A binder for this site on an EthD domain-containing protein from Betaproteobacteria faced a mixed chemical problem. Leucine, valine and tyrosine side chains lay among charged groups and exposed backbone, so covering the nonpolar surface also meant finding partners for polar atoms that would lose their water.

Target sequence: MIFMSQSGLTDPGREGDWDLWYLEHLRVMVSVDGVDSAQRFKTSSPGYSPSLAMYSMRSAAVFQDPYYLSIRGLGEFLPLIDRRHYHRNLFAGLDSAPAVAADEILLVWDAAAPRESPGVAFSWLEAVAIDRSTPYRGVAVVTATQARELALAGGIARYVPASAVFHKAPPAAP

Starting minibinder: SPEEEVMEAWEEAMFGDLDPEQFQAMIRKVRRMKQRAGDDPALRASIDELLEFARRLLRNARRFERRKR

Here is the predicted structure of the unmutated complex.
Amino acid sequence: MIFMSQSGLTDPGREGDWDLWYLEHLRVMVSVDGVDSAQRFKTSSPGYSPSLAMYSMRSAAVFQDPYYLSIRGLGEFLPLIDRRHYHRNLFAGLDSAPAVAADEILLVWDAAAPRESPGVAFSWLEAVAIDRSTPYRGVAVVTATQARELALAGGIARYVPASAVFHKAPPAAP
Amino acid sequence: SPEEEVMEAWEEAMFGDLDPEQFQAMIRKVRRMKQRAGDDPALRASIDELLEFARRLLRNARRFERRKR
Repeated sequence: MIFMSQSGLTDPGREGDWDLWYLEHLRVMVSVDGVDSAQRFKTSSPGYSPSLAMYSMRSAAVFQDPYYLSIRGLGEFLPLIDRRHYHRNLFAGLDSAPAVAADEILLVWDAAAPRESPGVAFSWLEAVAIDRSTPYRGVAVVTATQARELALAGGIARYVPASAVFHKAPPAAP
Repeated sequence: SPEEEVMEAWEEAMFGDLDPEQFQAMIRKVRRMKQRAGDDPALRASIDELLEFARRLLRNARRFERRKR
């Protein structure tokens, strides 16, 4: 399952501090049982939240884990969140979040039903828990060159990596 | 304090994974907070934002239940 947390700040002057906080938050998130990867993205695409954090999550049971409950949230940034951009969704349709390299772009397409865009093969996810801000979300990974050259359908966001992929450390080998 | 009460309601709305009945109960609670808020413009603005947020999540939850039918 894929967990996506979307947000934005009301104060652009705090964005640098927010970015640093988020890097540490991604590292903490992959320490949670059932969270296997984390990566953060930014977009200026209209109709989408400026910040998107994407996690590989084994199941909705993570949201009841006492450790997760102790580290979740936005910390000191909670009063600064633009609530119009705040969405949390758990999606079914993929077992793991696609890793997006520094020279790649995550395409995101919110829709009432799965749709096709010529030249891009979307994996369609269904919202199954939390906010359910969209019934379906299409995801695709393309090169930055393709993202600039493609004539994308309206309503598709271009999310640029704002972090490397954080992976849960493998258990120590004997 | 009234500010702490509003912030606790924000956390519940944002992180509580509420069902439609729980959101309806929260909206009623937050309306009562607004009635008690007096003439504090910042507190009243935060309560109004919380109402709008909770109503949006309630609409999403109701839409999802209709799709499952």

The 69-residue binder approached mainly through helix 1, near target L78 and R88, and helix 3, which ran from target R83 toward Y136. All structures and outcomes here were computed, and none was measured in an assay. Each variant was compared with the parent, the best design at that point. Mutations always refer to the binder.

## Variant 1: M14Y and F15W

M14->Y and F15->W enlarged neighbours on helix 1. M14 had rested against target L78 and Y86, and F15 against target R72, G73 and R88. Predicted binding was greatly reduced, and the parent was kept. The variant could not be placed reliably on the target. Crowding was a plausible cause, although either mutation could have been responsible.

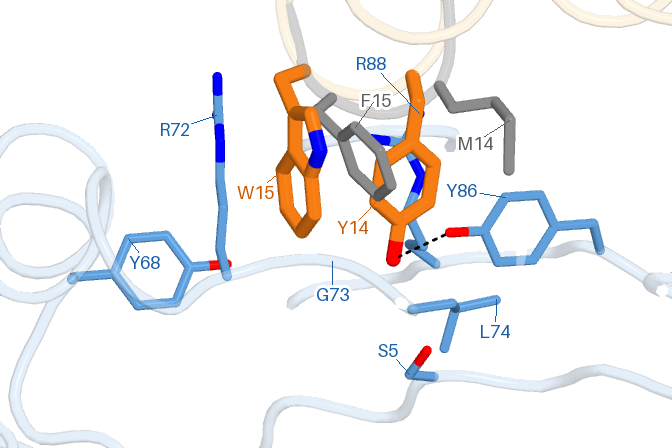
M14->Y and F15->W near target R72, Y86 and R88, with old side chains gray, new ones orange and target residues blue. These views use one predicted model apiece and draw its polar contacts as dashes; the text follows the consensus of the predictions, so the two can differ.

## Variant 2: F23V

F23->V shrank a helix 2 residue that had no stable contact with the target. The variant ranked better and became the parent. V23 made no lasting contact either, but binder F15 gained packing against target L74, while binder R56 lost its hydrogen bond to target H87. The benefit was probably indirect, perhaps through the way the helices settled together.

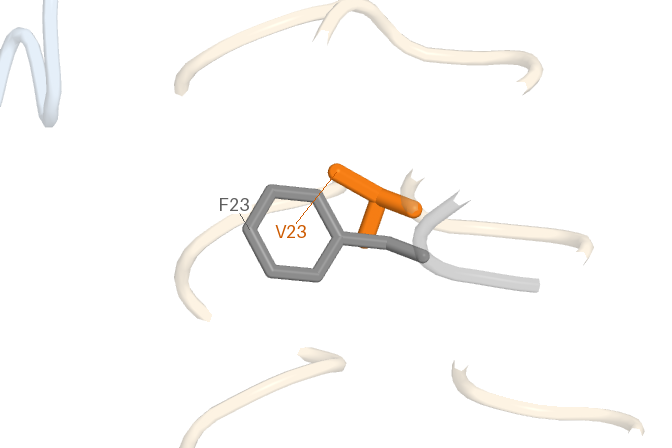
F23->V, with no target residue close enough to be drawn.

## Variant 3: F64Y and R66A

On helix 3, F64->Y added a hydroxyl to a ring lying against target V128 and R132, and R66->A trimmed a side chain with no regular target partner. The modelled interaction became much stronger, and both mutations were carried forward.

Y64 kept the same partners. Binder E49 now met target R83 and binder R67 formed a salt bridge with target E126, while binder E11 and F15 left target L78. This suggested a small shift in seating, which could not be assigned to either mutation alone.

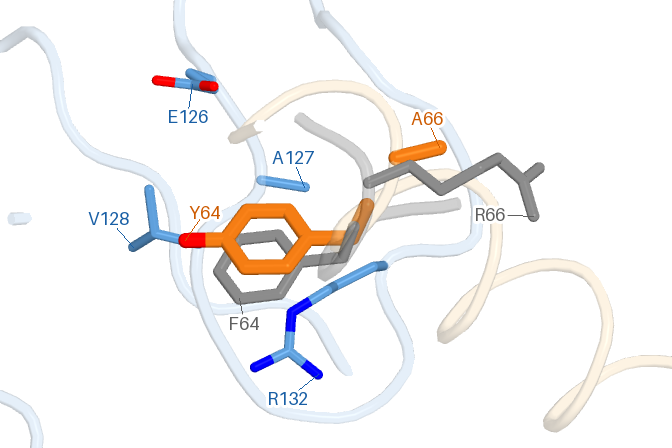
F64->Y and R66->A, with target E126, A127, V128 and R132.

## Variant 4: M7F and Y64K

M7->F replaced a helix 1 residue that grazed target L78, and Y64->K removed the ring beside target V128 and R132. The variant ranked far worse, and its position on the target was uncertain. Lysine may have sacrificed packing while bringing positive charge near an arginine, but F7 could also have contributed.

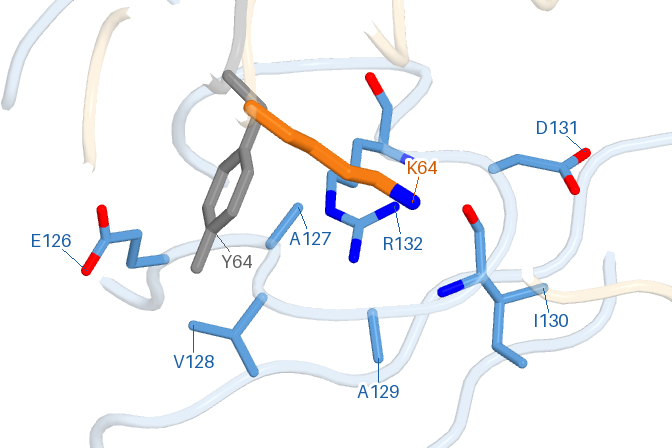
Y64->K near target V128 and R132, with the variant laid onto the parent's pose.

## Variant 5: M14A and R56M

M14->A shortened the side chain touching target L78 and Y86. R56->M replaced a helix 3 arginine that hydrogen-bonded to the backbone of target R83 and Y86. The predicted effect was negative.

A14 retained Y86 but lost L78, and M56 still lay against target H87 without making either hydrogen bond. Binder D17 also lost its polar links to target I130 and R132. Alanine's short reach and the lack of a donor in methionine's side chain were both likely costs.

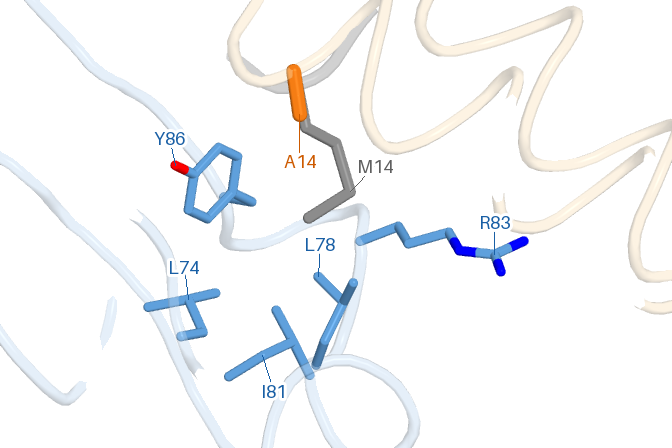
M14->A among target L74, L78, I81, R83 and Y86.

## Variant 6: M7K and R63A

M7->K put a charge where methionine had brushed target L78. R63->A removed a helix 3 side chain that touched target P135 and hydrogen-bonded to the backbone of R132 and S133. Together they were predicted to destabilize the complex. Neither new residue held a contact, and losing the arginine's hydrogen bonds seemed the likelier cause.

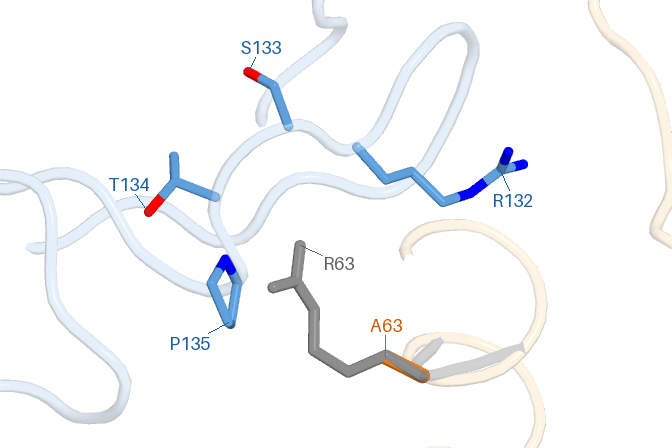
R63->A beside target R132, S133, T134 and P135.

## Variant 7: E49D and R67K

E49->D and R67->K preserved charge on helix 3. E49 had touched target R83, while R67 had paired with target E126 and lain against P135. Predicted binding was reduced.

D49 no longer reached R83. K67 kept the salt bridge and gained a hydrogen bond to target Y136, but left P135. Length and shape therefore appeared to matter beyond charge at one or both positions.

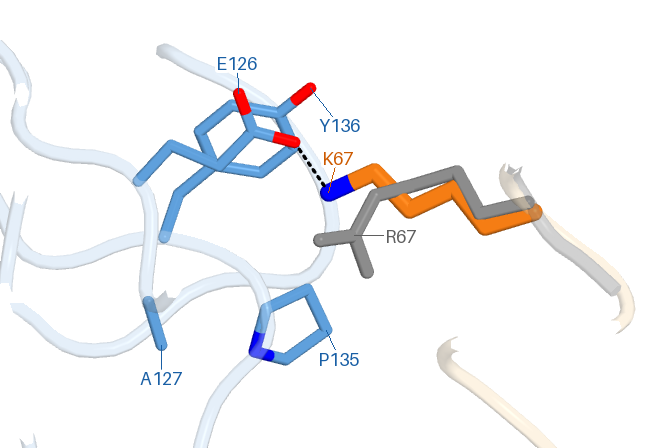
R67->K with target E126, P135 and Y136.

## Variant 8: G16I and K68R

G16->I added bulk to a loop that skimmed target R88 and I130, and K68->R altered a helix 3 salt bridge partner of target E126. This variant ranked worse. I16 made only glancing contacts with target R72 and R88, and R68 lost the bridge. That loss, or strain in a loop suited to glycine, could have explained the result.

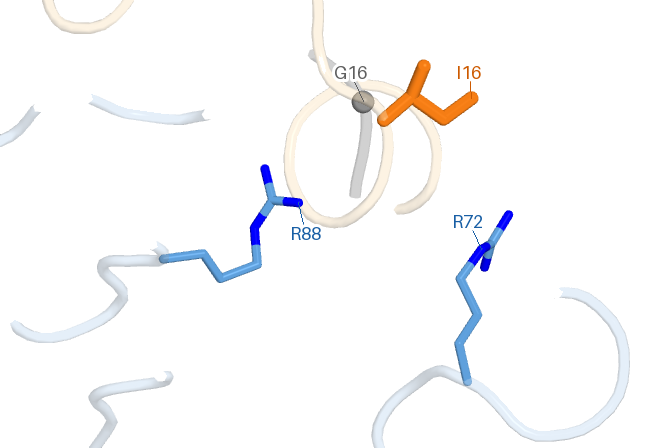
G16->I near target R72 and R88.

## Variant 9: E49A and Y64F

E49->A cut back the side chain against target R83, and Y64->F removed the hydroxyl from the ring against target V128 and R132. The modelled interaction became much weaker.

A49 lost its contact and F64 retained only R132, while binder E11 and F15 returned to target L78. The shift seen in variant 3 seemed partly undone, although the hydroxyl's own contribution remained unresolved.

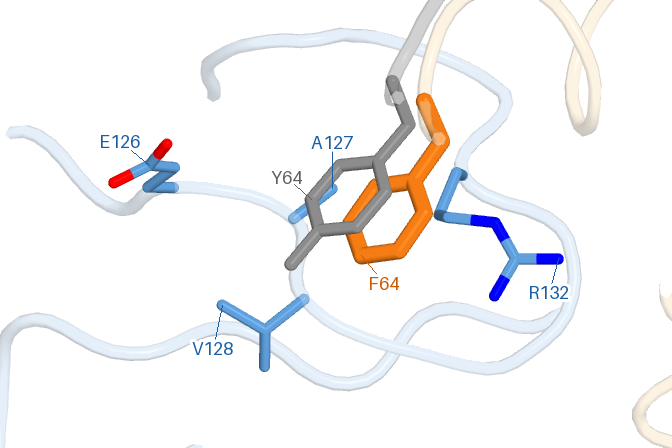
Y64->F beside target V128 and R132.

## Variant 10: N60D and R67Y

N60->D introduced an acid where helix 3 met target R132, and R67->Y replaced the arginine engaging target E126 and P135. The predicted effect was strongly negative.

D60 touched target S133 instead of pairing with R132, a reminder that nearby opposite charges need not form a bridge. Y67 hydrogen-bonded to target Y136 but had no charge to offer E126, and binder Y64 lost target V128. Several losses along this helix probably added up.

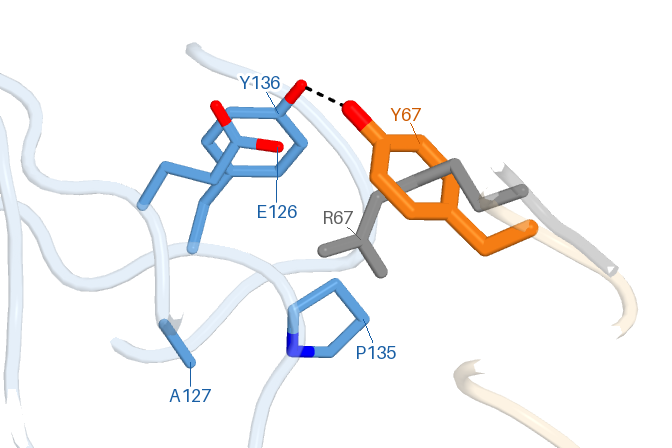
R67->Y with target E126, P135 and Y136.

## Variant 11: F15Q

F15->Q exchanged a ring for a polar amide. F15 had nestled against target R72, G73, L74 and Y86, with backbone hydrogen bonds to R72 and R88. Predicted binding fell sharply. Q15 merely brushed target R88 and I130, and both hydrogen bonds disappeared. This single mutation suggested that the ring both covered nonpolar surface and held the backbone in position.

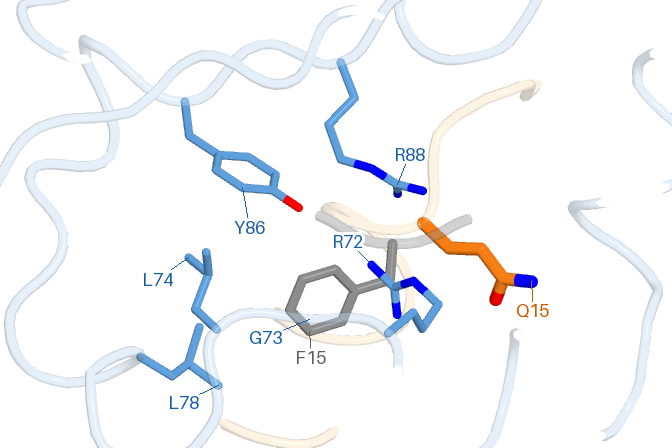
F15->Q among target R72, G73, L74, Y86 and R88.

## Variant 12: F15Y

F15->Y added a hydroxyl to the same ring between target R72, G73, L74 and Y86. Predicted binding was essentially unchanged, so the parent kept F15. Y15 preserved those contacts, reached target L78 and hydrogen-bonded to the backbone of L74. Meanwhile binder D17 lost its salt bridge to target R132, which may have offset the gains.

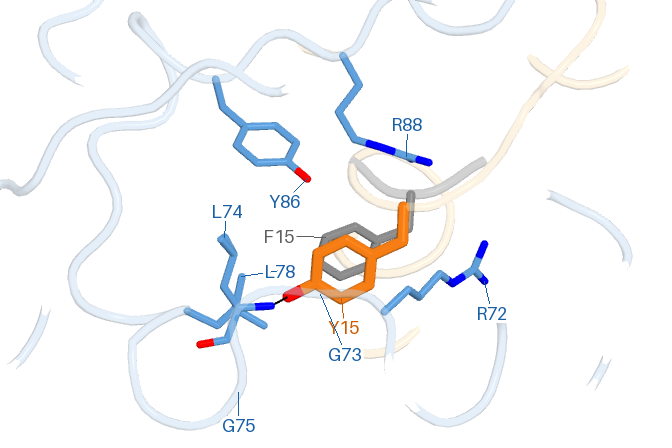
F15->Y among target R72, L74, L78, Y86 and R88.

## Variant 13: N60D and Y64W

N60->D charged the residue touching target R132, and Y64->W enlarged the ring against target V128 and R132. The pair was predicted to destabilize the complex greatly.

D60 again moved to target S133. W64 kept R132 and hydrogen-bonded to the backbone of target A127, but lost V128, and binder R63 lost its bond to the R132 backbone. The new hydrogen bond apparently could not compensate for a poorer fit along this stretch.

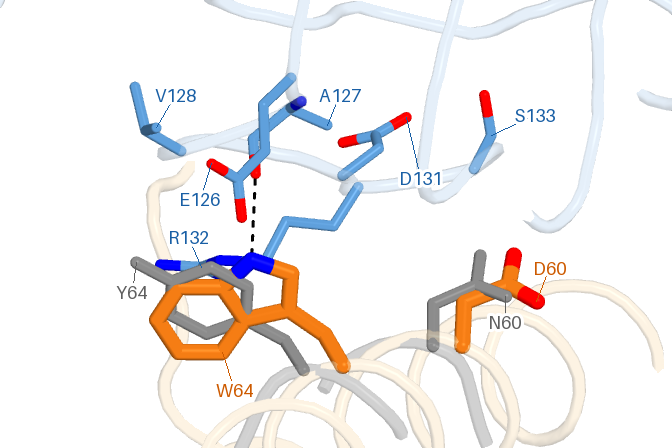
N60->D and Y64->W with target A127, V128, R132 and S133.

## Variant 14: P20A and V30F

P20->A and V30->F changed helix 2 positions that had no persistent target contact. Predicted binding improved, and the variant became the parent.

Both new residues also stayed out of the interface. Binder R56 gained a hydrogen bond to the backbone of target R84, while binder M14 lost its backbone bond to target R88. This exchange did not clearly explain the gain, which may have arisen within the binder's own fold.

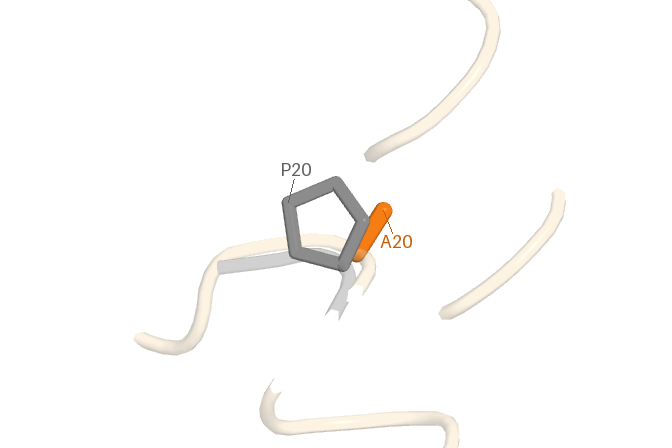
P20->A, with no target residue near enough to appear.

## Variant 15: W10E and N60D

W10->E replaced a helix 1 ring lying against target R83. N60->D altered an amide that touched target R132 and hydrogen-bonded to the backbone of D131. The variant ranked far worse, with no dependable bound arrangement to inspect. Glutamate lacks tryptophan's flat face and aspartate lacks asparagine's side-chain donor, so either change could have mattered.

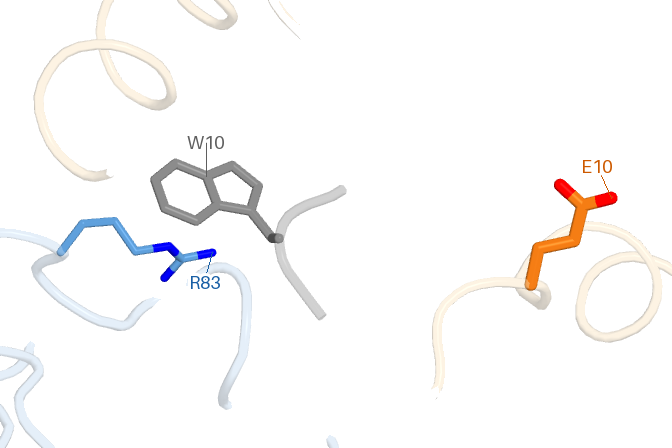
W10->E beside target R83, with the variant laid onto the parent's pose.

## The resulting design

The best design was variant 14, which carried F23->V, F64->Y, R66->A, P20->A and V30->F and ranked far better than the start.

Final sequence: SPEEEVMEAWEEAMFGDLDAEQVQAMIRKFRRMKQRAGDDPALRASIDELLEFARRLLRNARRYEARKR

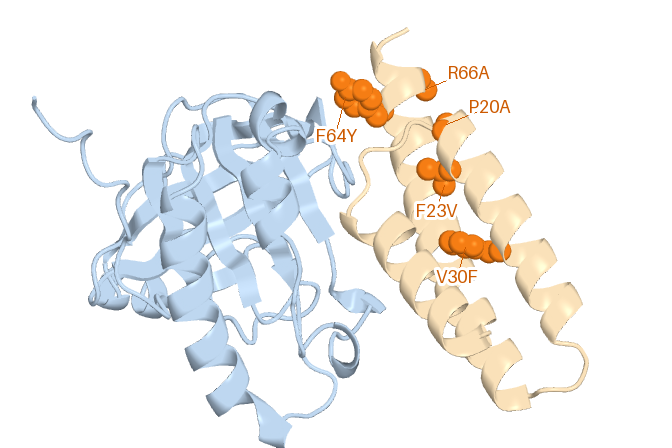
The final complex, with the target pale blue, the binder pale orange and side chains that differ from the start as orange spheres.

On helix 1, the predictions favored phenylalanine or tyrosine at binder position 15, against target L74 and Y86. This was the clearest interface preference, because it rested on single mutations. Paired mutations were consistent with keeping M14 against target L78 and W10 against target R83. Binder D17, F53 and L57 also carried contacts but were never varied.

On helix 3, the predictions favored long hydrogen-bond donors, R56 and R63, for the target's exposed backbone, along with a neutral amide at 60 and tyrosine at 64. Binder R67 and K68 supplied positive charge for target E126. Changes on helix 2 helped without any steady contact of their own.

The predictions argued against replacing the ring at 15 with glutamine. Less certainly, since these came in pairs, they disfavored aspartate at 60, shorter side chains at 49, added bulk at 14 to 16, and charged residues in place of the rings at 10 and 64.